# Tuning a helical minibinder against a Bacteroidales lipocalin-like protein

The target is a lipocalin-like domain-containing protein from Bacteroidales, and the binder is a 72-residue minibinder. All structures and binding effects here come from modeling, and none has been tested experimentally.

Target sequence: MMKRTISTLLIAILLPVIAGCTRNDGDIGTWFGSWKLERITIDGLIDEKYQGDIFWQFQSSVFCMRKILPHNEHEERWGTWKELGDNMLQLDFTHTDDSHPDGKDLYTPWPETHITRGITELKVLKLEVDDMRLQYTADDGTLYIYFLNKW

Starting design: QISREELEEALEEIVRRYRNGEISRREKDYLMQELSDQAWEAAAQEGYSVPERIDLIRWIFYTYEQLMRELQ

Predicted complex (target, then binder):
């Protein structure tokens, strides 16, 4: 077992800055960050009930659906994500945490996204610096396309 | 072991360097990616459950957001 000292963590964080971000060579525009979900289509038609109030956030292996609420509030729903081969994204909303005694469920996706608890696989149609498009085909054959912009 | 105090110090340093113009926005985002990835992996090596690791990442980004808000 290796233990990290407080100095070791700070040094590890600072060295890439001193070296000028050599690891990614400036390619920070992939998954990492916050993406506004601008619109959803259902079998090619705009989902008029979606209000444009949800952000999809990729933070390490953690995935977050942040919903903006009135009065500058927000709520989040949490899962994990990973990239699969063949331009696929996997979202994993199977986690649970019995340490939430107030009854608030933090691990169920927002229902207006049409994604439910469980494993969801989405085809990556487009992933650019500021533009992402994902396709989810539900078990009943319904086709959802998600249009996201980097925020 | 992963110390919340250590993580907070790293977050403060990243934001401070960005606020002072010592690093660019792109460099700041890269450092946040690296910090969160290192925290995730270290927690996994210490046997944290996935929900516990999610909680750690939530805390990192909430703390980061709070520090960035104080920049204004």
């Amino acid at each position: 077992m290796m233990k990290r000292t407080i100095s070791t963590l700070l040094i590890a964080i600072l060295l890439p800055v001193i070296a000028g971000c050599t690891r990614n060579d400036g390619d920070i525009g992939t998954w990492f960050g916050s993406w506004k979900l601008e619109r959803i289509t259902i079998d090619g038609l705009i989902d008029e009930k979606y209000q444009g109030d949800i952000f999809w956030q990729f933070q390490s292996s953690v995935f977050c659906m942040r919903k903006i609420l009135p009065h500058n509030e927000h709520e989040e729903r949490w899962g994990t994500w990973k990239e699969l081969g063949d331009n696929m994204l996997q979202l994993d909303f199977t986690h649970t945490d019995d340490s939430h005694p107030d009854g608030k469920d933090l691990y169920t996706p927002w229902p207006e996204t049409h994604i439910t608890r469980g494993i969801t696989e989405l085809k990556v149609l487009k992933l650019e610096v500021d533009d992402m498009r994902l396709q989810y085909t539900a078990d009943d054959g319904t086709l959802y396309i998600y249009f996201l912009n980097k925020w | 072991q992963i110390s919340r105090e250590e993580l907070e110090e790293a977050l403060e340093e990243i934001v401070r360097r960005y606020r002072n113009g010592e690093i660019s926005r792109r460099e700041k985002d890269y450092l946040m990616q690296e910090l969160s990835d290192q925290a995730w992996e270290a927690a996994a090596q210490e046997g944290y459950s996935v929900p516990e690791r999610i909680d750690l990442i939530r805390w990192i980004f909430y703390t980061y957001e709070q520090l960035m808000r104080e920049l204004q």

The binder has three helices. Helix 1 touches the target's N-terminal region. Helix 2 runs past target I13, V17, I28 and F32, and its D37 hydrogen-bonds to target S60. Helix 3 lies across the target's strands, with I54 among target V62, W78, T80 and H95, and E65 forming a salt bridge to target R66.

Every mutation is in the binder. Each variant is built on, and compared with, the best design so far, called the working design.

## 1. R26M, E46A and R58Y

After R26M, E46A and R58Y, the binder is predicted to bind far more loosely. In helix 2, M26 only grazes target I28, where arginine rested, and A46 gives up a faint contact with target M2. In helix 3, Y58 still meets target W78, but a rigid ring replaces a flexible, charged chain. Binder L31 also leaves target I13. No single mutation can be blamed, and all are dropped.

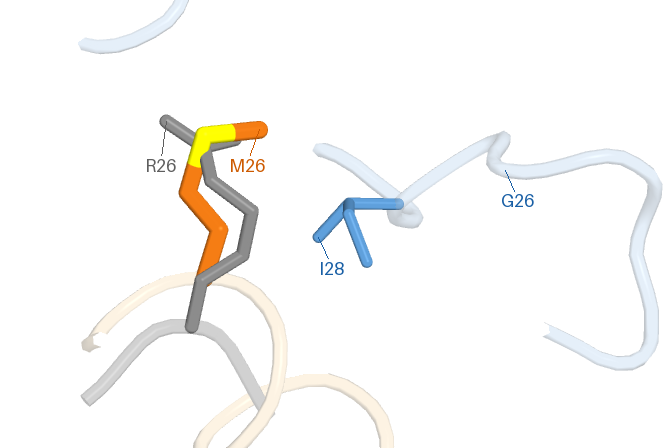
R26M near target G26 and I28, with the old side chain gray, the new one orange and target residues blue. In every panel, a dashed line is a polar contact in that particular model; some don't hold up in repeat predictions, and the text doesn't count them.

## 2. D55E and F61M

The D55E and F61M variant is predicted to engage the target about as strongly as the working design does. Both sit in helix 3. E55 no longer holds a negative charge close to target D97, while M61 trades phenylalanine's contacts with target F32 and Q59 for target W78. Binder S36 gains a hydrogen bond to target Q59. These changes bring no net benefit, and the pair is set aside.

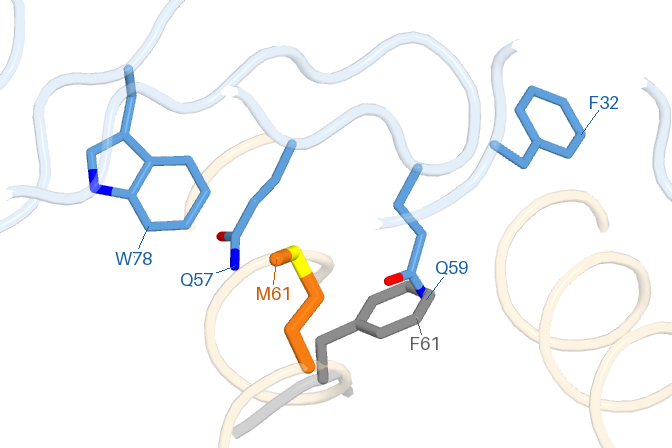
F61M with target F32, Q57, Q59 and W78.

## 3. Y30Q and E65D

Y30Q with E65D appears to impair binding in the model. Q30 keeps target I28 and exchanges target R23 for a hydrogen bond to target T22. D65, a carbon shorter than glutamate, loses the salt bridge to target R66, a plausible cost. The whole binder also shifts, bringing D29 onto target F32 and taking L31 off target I13, so the cause is uncertain. Neither mutation is kept.

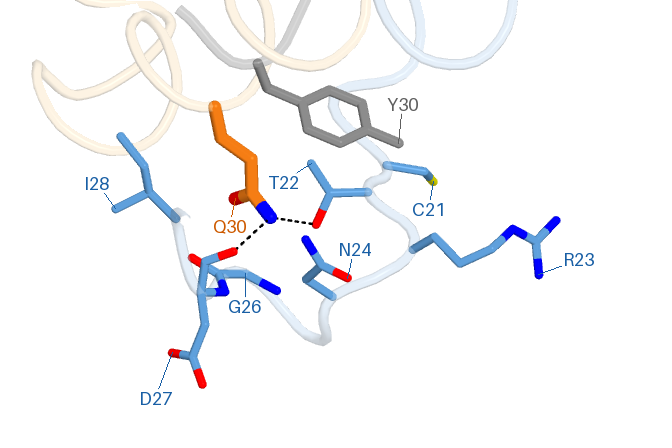
Y30Q beside target T22, R23 and I28.

## 4. F61M

Where F61M is made alone, predicted affinity climbs. Methionine again leaves target F32 and Q59 for W78, and binder S36 touches and hydrogen-bonds to target Q59. A flexible, sulfur-containing chain often fits well against a tryptophan ring, which may explain the gain. The comparison also suggests that D55E canceled this benefit in variant 2. F61M enters the working design.

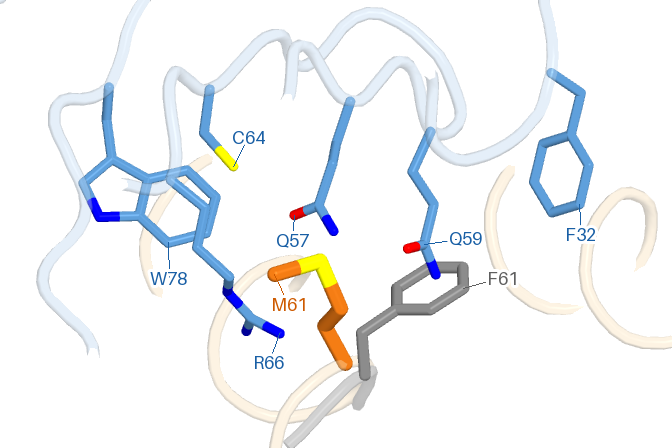
F61M among target F32, Q59, R66 and W78.

## 5. R25I and D37N

The R25I and D37N change is predicted to be roughly neutral for binding. In helix 2, I25 loses arginine's marginal contact with target W151. N37 preserves the hydrogen bond to target S60, which evidently needs no charge. Binder L35 gains target L9, while P51 loses target D97. The working design stays as it is.

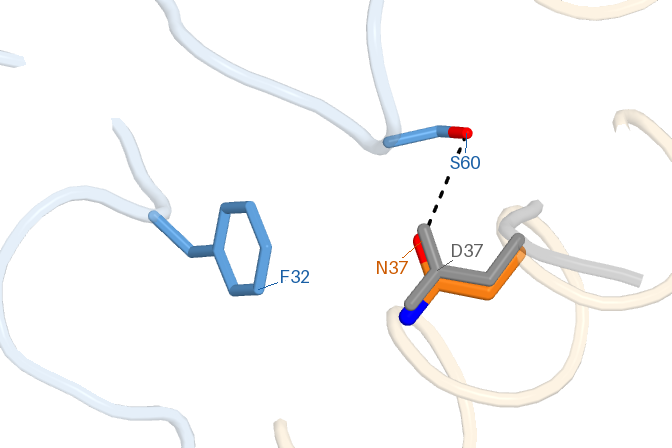
D37N with target F32 and S60.

## 6. Q38N and Y62G

After Q38N and Y62G, the binder is expected to bind more loosely. The shorter N38 only brushes target L9 and I13, whereas glutamine lay against I13. G62 has no side chain to replace tyrosine's packing and hydrogen bond with target E76, and glycine also tends to destabilize helices. Binder I54 loses target H95 too. Either mutation could be responsible, and both are discarded.

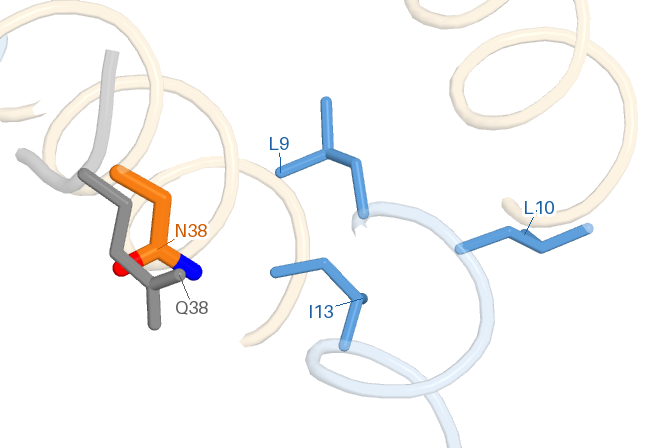
Q38N facing target L9, L10 and I13.

## 7. E27F, E34Q and P51M

The E27F, E34Q and P51M variant is predicted to hold the target about as firmly as the working design does. In helix 2, F27 newly reaches target V17 and G26, and Q34 skims target I13. In helix 3, M51 keeps target T96 and swaps D97 for H95 and Y107. The contacts do not explain why this broader coverage brings no gain. Nothing carries forward.

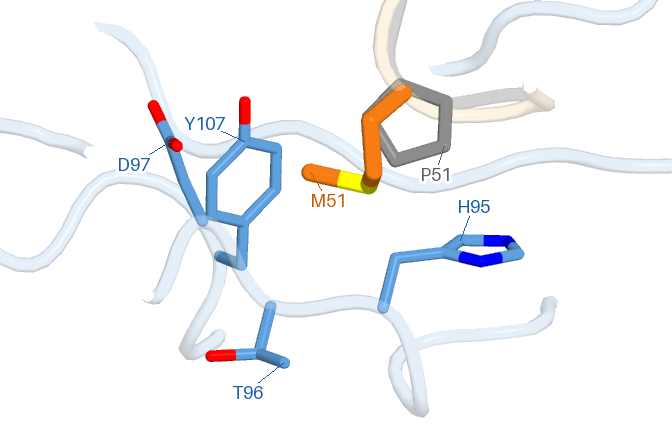
P51M with target H95, T96, D97 and Y107.

## 8. R26D, L35F and E46R

R26D, L35F and E46R together appear to have little effect on modeled binding. D26 loses arginine's contact with target G26 and only grazes I28, F35 reaches target I13, and position 46 stays clear of the target. None is retained. Since R26 and E46 can be replaced here, suspicion for variant 1 leans toward R58Y, although the substitutions differ.

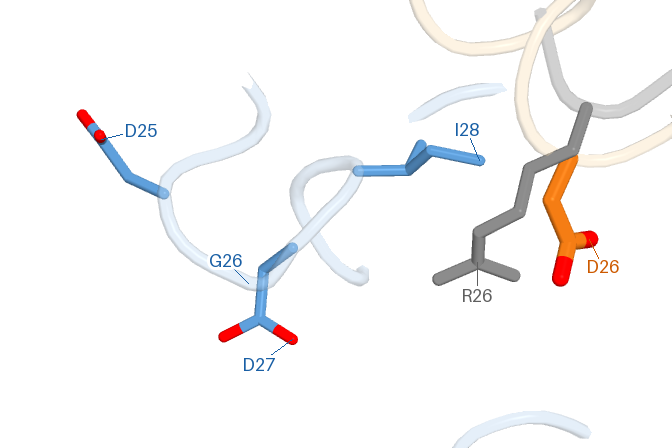
R26D beside target D25, G26, D27 and I28.

## 9. E6A

Where E6A is made, predicted affinity is essentially preserved. Alanine removes helix 1's hydrogen bond to target T5 and contacts with target T5 and S7, while binder Q33 gains a hydrogen bond to the backbone of target G29. Exposed hydrogen bonds compete with water and may contribute little. The working design keeps E6.

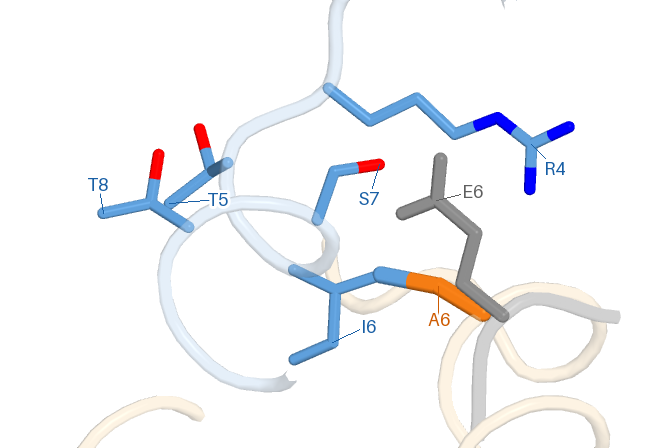
E6A near target T5, I6 and S7.

## 10. Q33E and R58K

The Q33E and R58K change is predicted to help binding. E33 stays against target F32 but leaves target I28, moving its hydrogen bond from that backbone to the backbone of target S60. K58 lies on target W78 as arginine did, offering a hydrocarbon stretch and positive charge that suit an aromatic ring. Binder D29 and D37 also settle against target F32 and S60, respectively. Both mutations join the working design and share the credit.

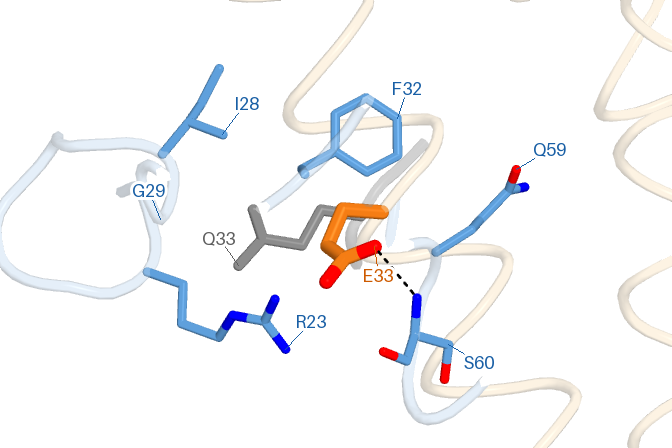
Q33E with target I28, G29, F32 and S60.

## 11. S36D and D55N

After S36D and D55N, the binder likely binds more loosely, according to the model. D36 keeps the hydrogen bond to target Q59, though a charge at an interface is harder to strip of water. N55 removes the like-charge pairing with target D97, and binder L35 moves from target I13 to L10. As in variant 2, relieving the apparent repulsion brings no visible reward. Both are dropped.

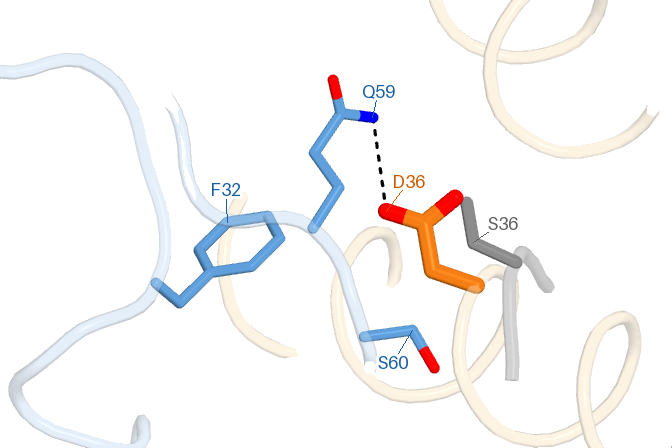
S36D near target F32, Q59 and S60.

## 12. I54T

The I54T variant is predicted to engage the target far less strongly than the working design does. Isoleucine spans target V62, W78, T80 and H95, but the smaller, polar threonine reaches only V62. Binder L35 also loses target I13. This lone mutation suggests that the site needs enough nonpolar bulk to fill it. I54 stays.

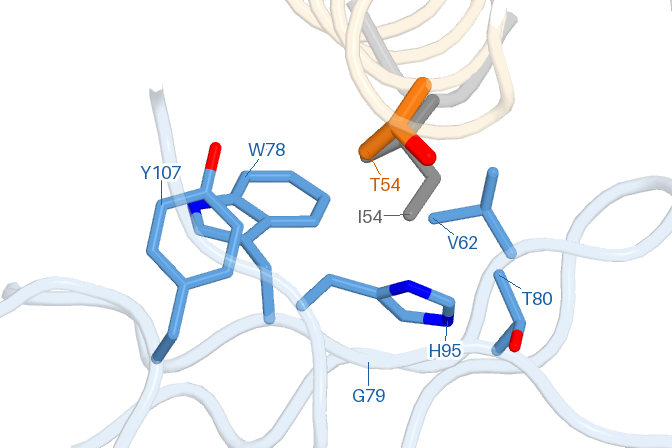
I54T among target V62, W78, T80 and H95.

## 13. E6A

E6A, now on the updated working design, again appears to leave predicted binding about the same. This time glutamate rests against target I6, and alanine loses that contact. Changing partners and a repeated neutral result suggest a peripheral position. The mutation is not adopted.

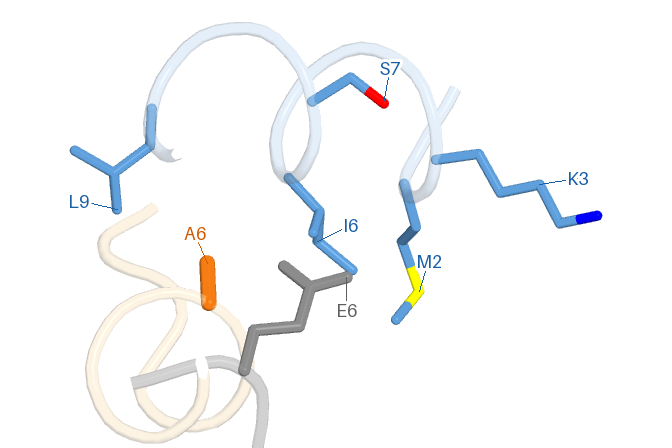
E6A near target M2, I6 and S7.

## 14. Y30E, P51I and Y62H

Where Y30E, P51I and Y62H are made, predicted affinity climbs. E30 gives up packing against target T22 and R23, but hydrogen-bonds to T22 and keeps target I28. I51 extends proline's contact with target D97 to H95, T96 and Y107. H62 retains the hydrogen bond to target E76 with a smaller ring.

Similar contacts from Q30 and M51 came without gains in variants 3 and 7, so no one contact can claim this result. All three mutations enter the working design.

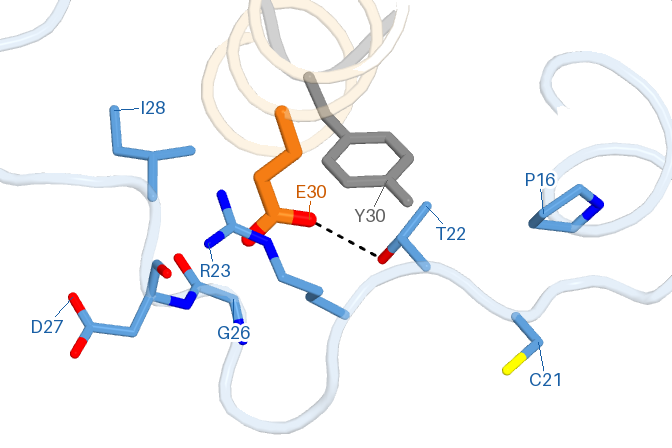
Y30E beside target T22, R23 and I28.

## 15. I14F and I57L

The I14F and I57L change is predicted to hurt binding. In helix 1, F14 loses a faint contact with target I13. In helix 3, L57 keeps target Q59 and V62 and adds a backbone hydrogen bond to Q59. Meanwhile, binder R25 and R26 lose hydrogen bonds to the backbones of target W151 and G26. Altered side-chain shapes may disturb how the helices sit. Neither mutation is kept.

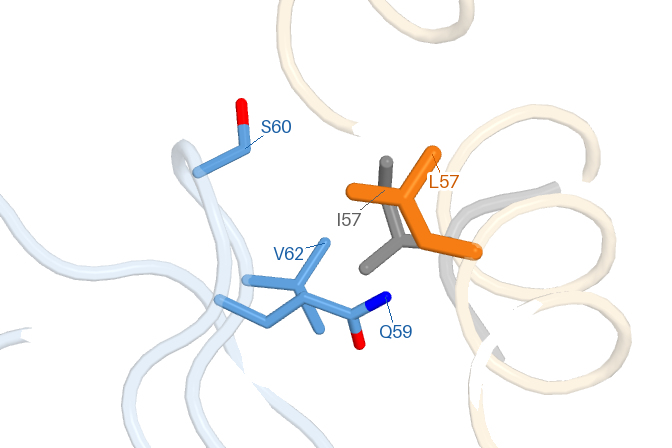
I57L with target Q59, S60 and V62.

## 16. L31D, V50A and K58P

After L31D, V50A and K58P, predicted binding is far weaker. The model cannot place this variant reliably, so its contacts are unknown. Previously, L31 met target V17, V50 met target H95, and K58 met target W78. Putting a charge at a nonpolar contact, trimming another, and inserting proline into helix 3 could each do harm. All are discarded.

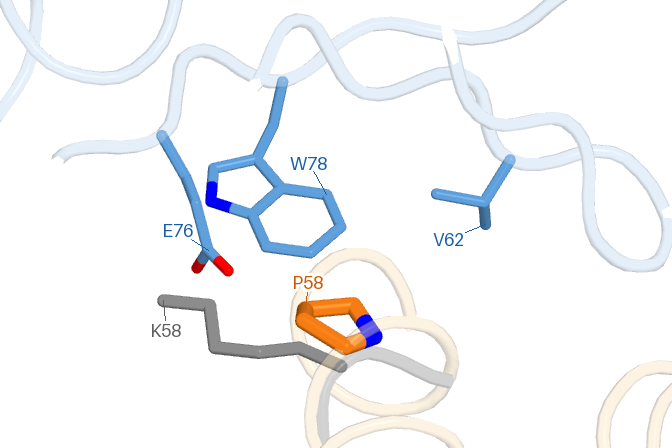
K58P with target V62, E76 and W78, the variant overlaid on the earlier design's pose.

## 17. R25E, D37N and I51V

The R25E, D37N and I51V variant is expected to engage the target about as strongly as the working design does. E25 loses the hydrogen bond to the backbone of target W151, while N37 again maintains the one to target S60. V51 keeps target D97 and Y107 but releases H95 and T96. These losses seem tolerable, perhaps offset by binder I2 and E33 meeting target I6 and I28. The working design is unchanged.

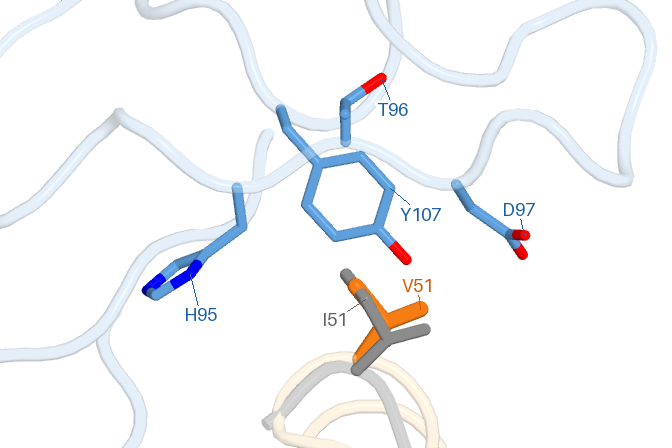
I51V with target H95, T96, D97 and Y107.

## The resulting design

The best design is variant 14, carrying Y30E, Q33E, P51I, R58K, F61M and Y62H. It is predicted to bind far better than the starting design, with a confidently modeled interface.

Final sequence: QISREELEEALEEIVRRYRNGEISRREKDELMEELSDQAWEAAAQEGYSVIERIDLIKWIMHTYEQLMRELQ

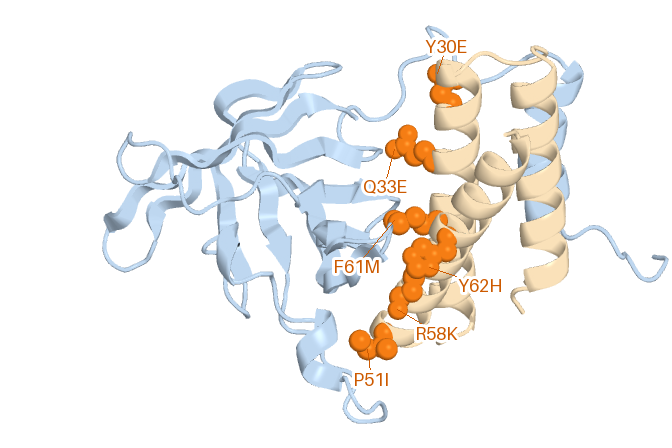
The whole final complex, with the target pale blue, the binder pale orange and side chains that differ from the start as orange spheres.

## What this target wants from a binder

The predictions most clearly favor nonpolar side chains on helix 3 around target V62 and W78: isoleucine at binder position 54, and methionine over phenylalanine at 61. Grouped mutations give weaker support for lysine at 58 against target W78, and isoleucine or valine at 51 near target Y107.

Around this patch, the favored designs make polar contacts: H62 to target E76, E65 to target R66, S36 to target Q59, and aspartate or asparagine at 37 to target S60. Helix 2 also supplies E30 for target T22, E33 for target F32, and nonpolar L31 and L35 for target V17 and I13. Binder positions 6, 25 and 46 look forgiving.

The predictions argue most directly against a small polar residue at 54. They also advise caution with tyrosine or proline at 58, glycine at 62, a shorter acid at 65, and aspartate at 31 or 36, although each was tried only alongside other mutations. Adding contacts or removing the like charge at 55 does not reliably improve predicted binding.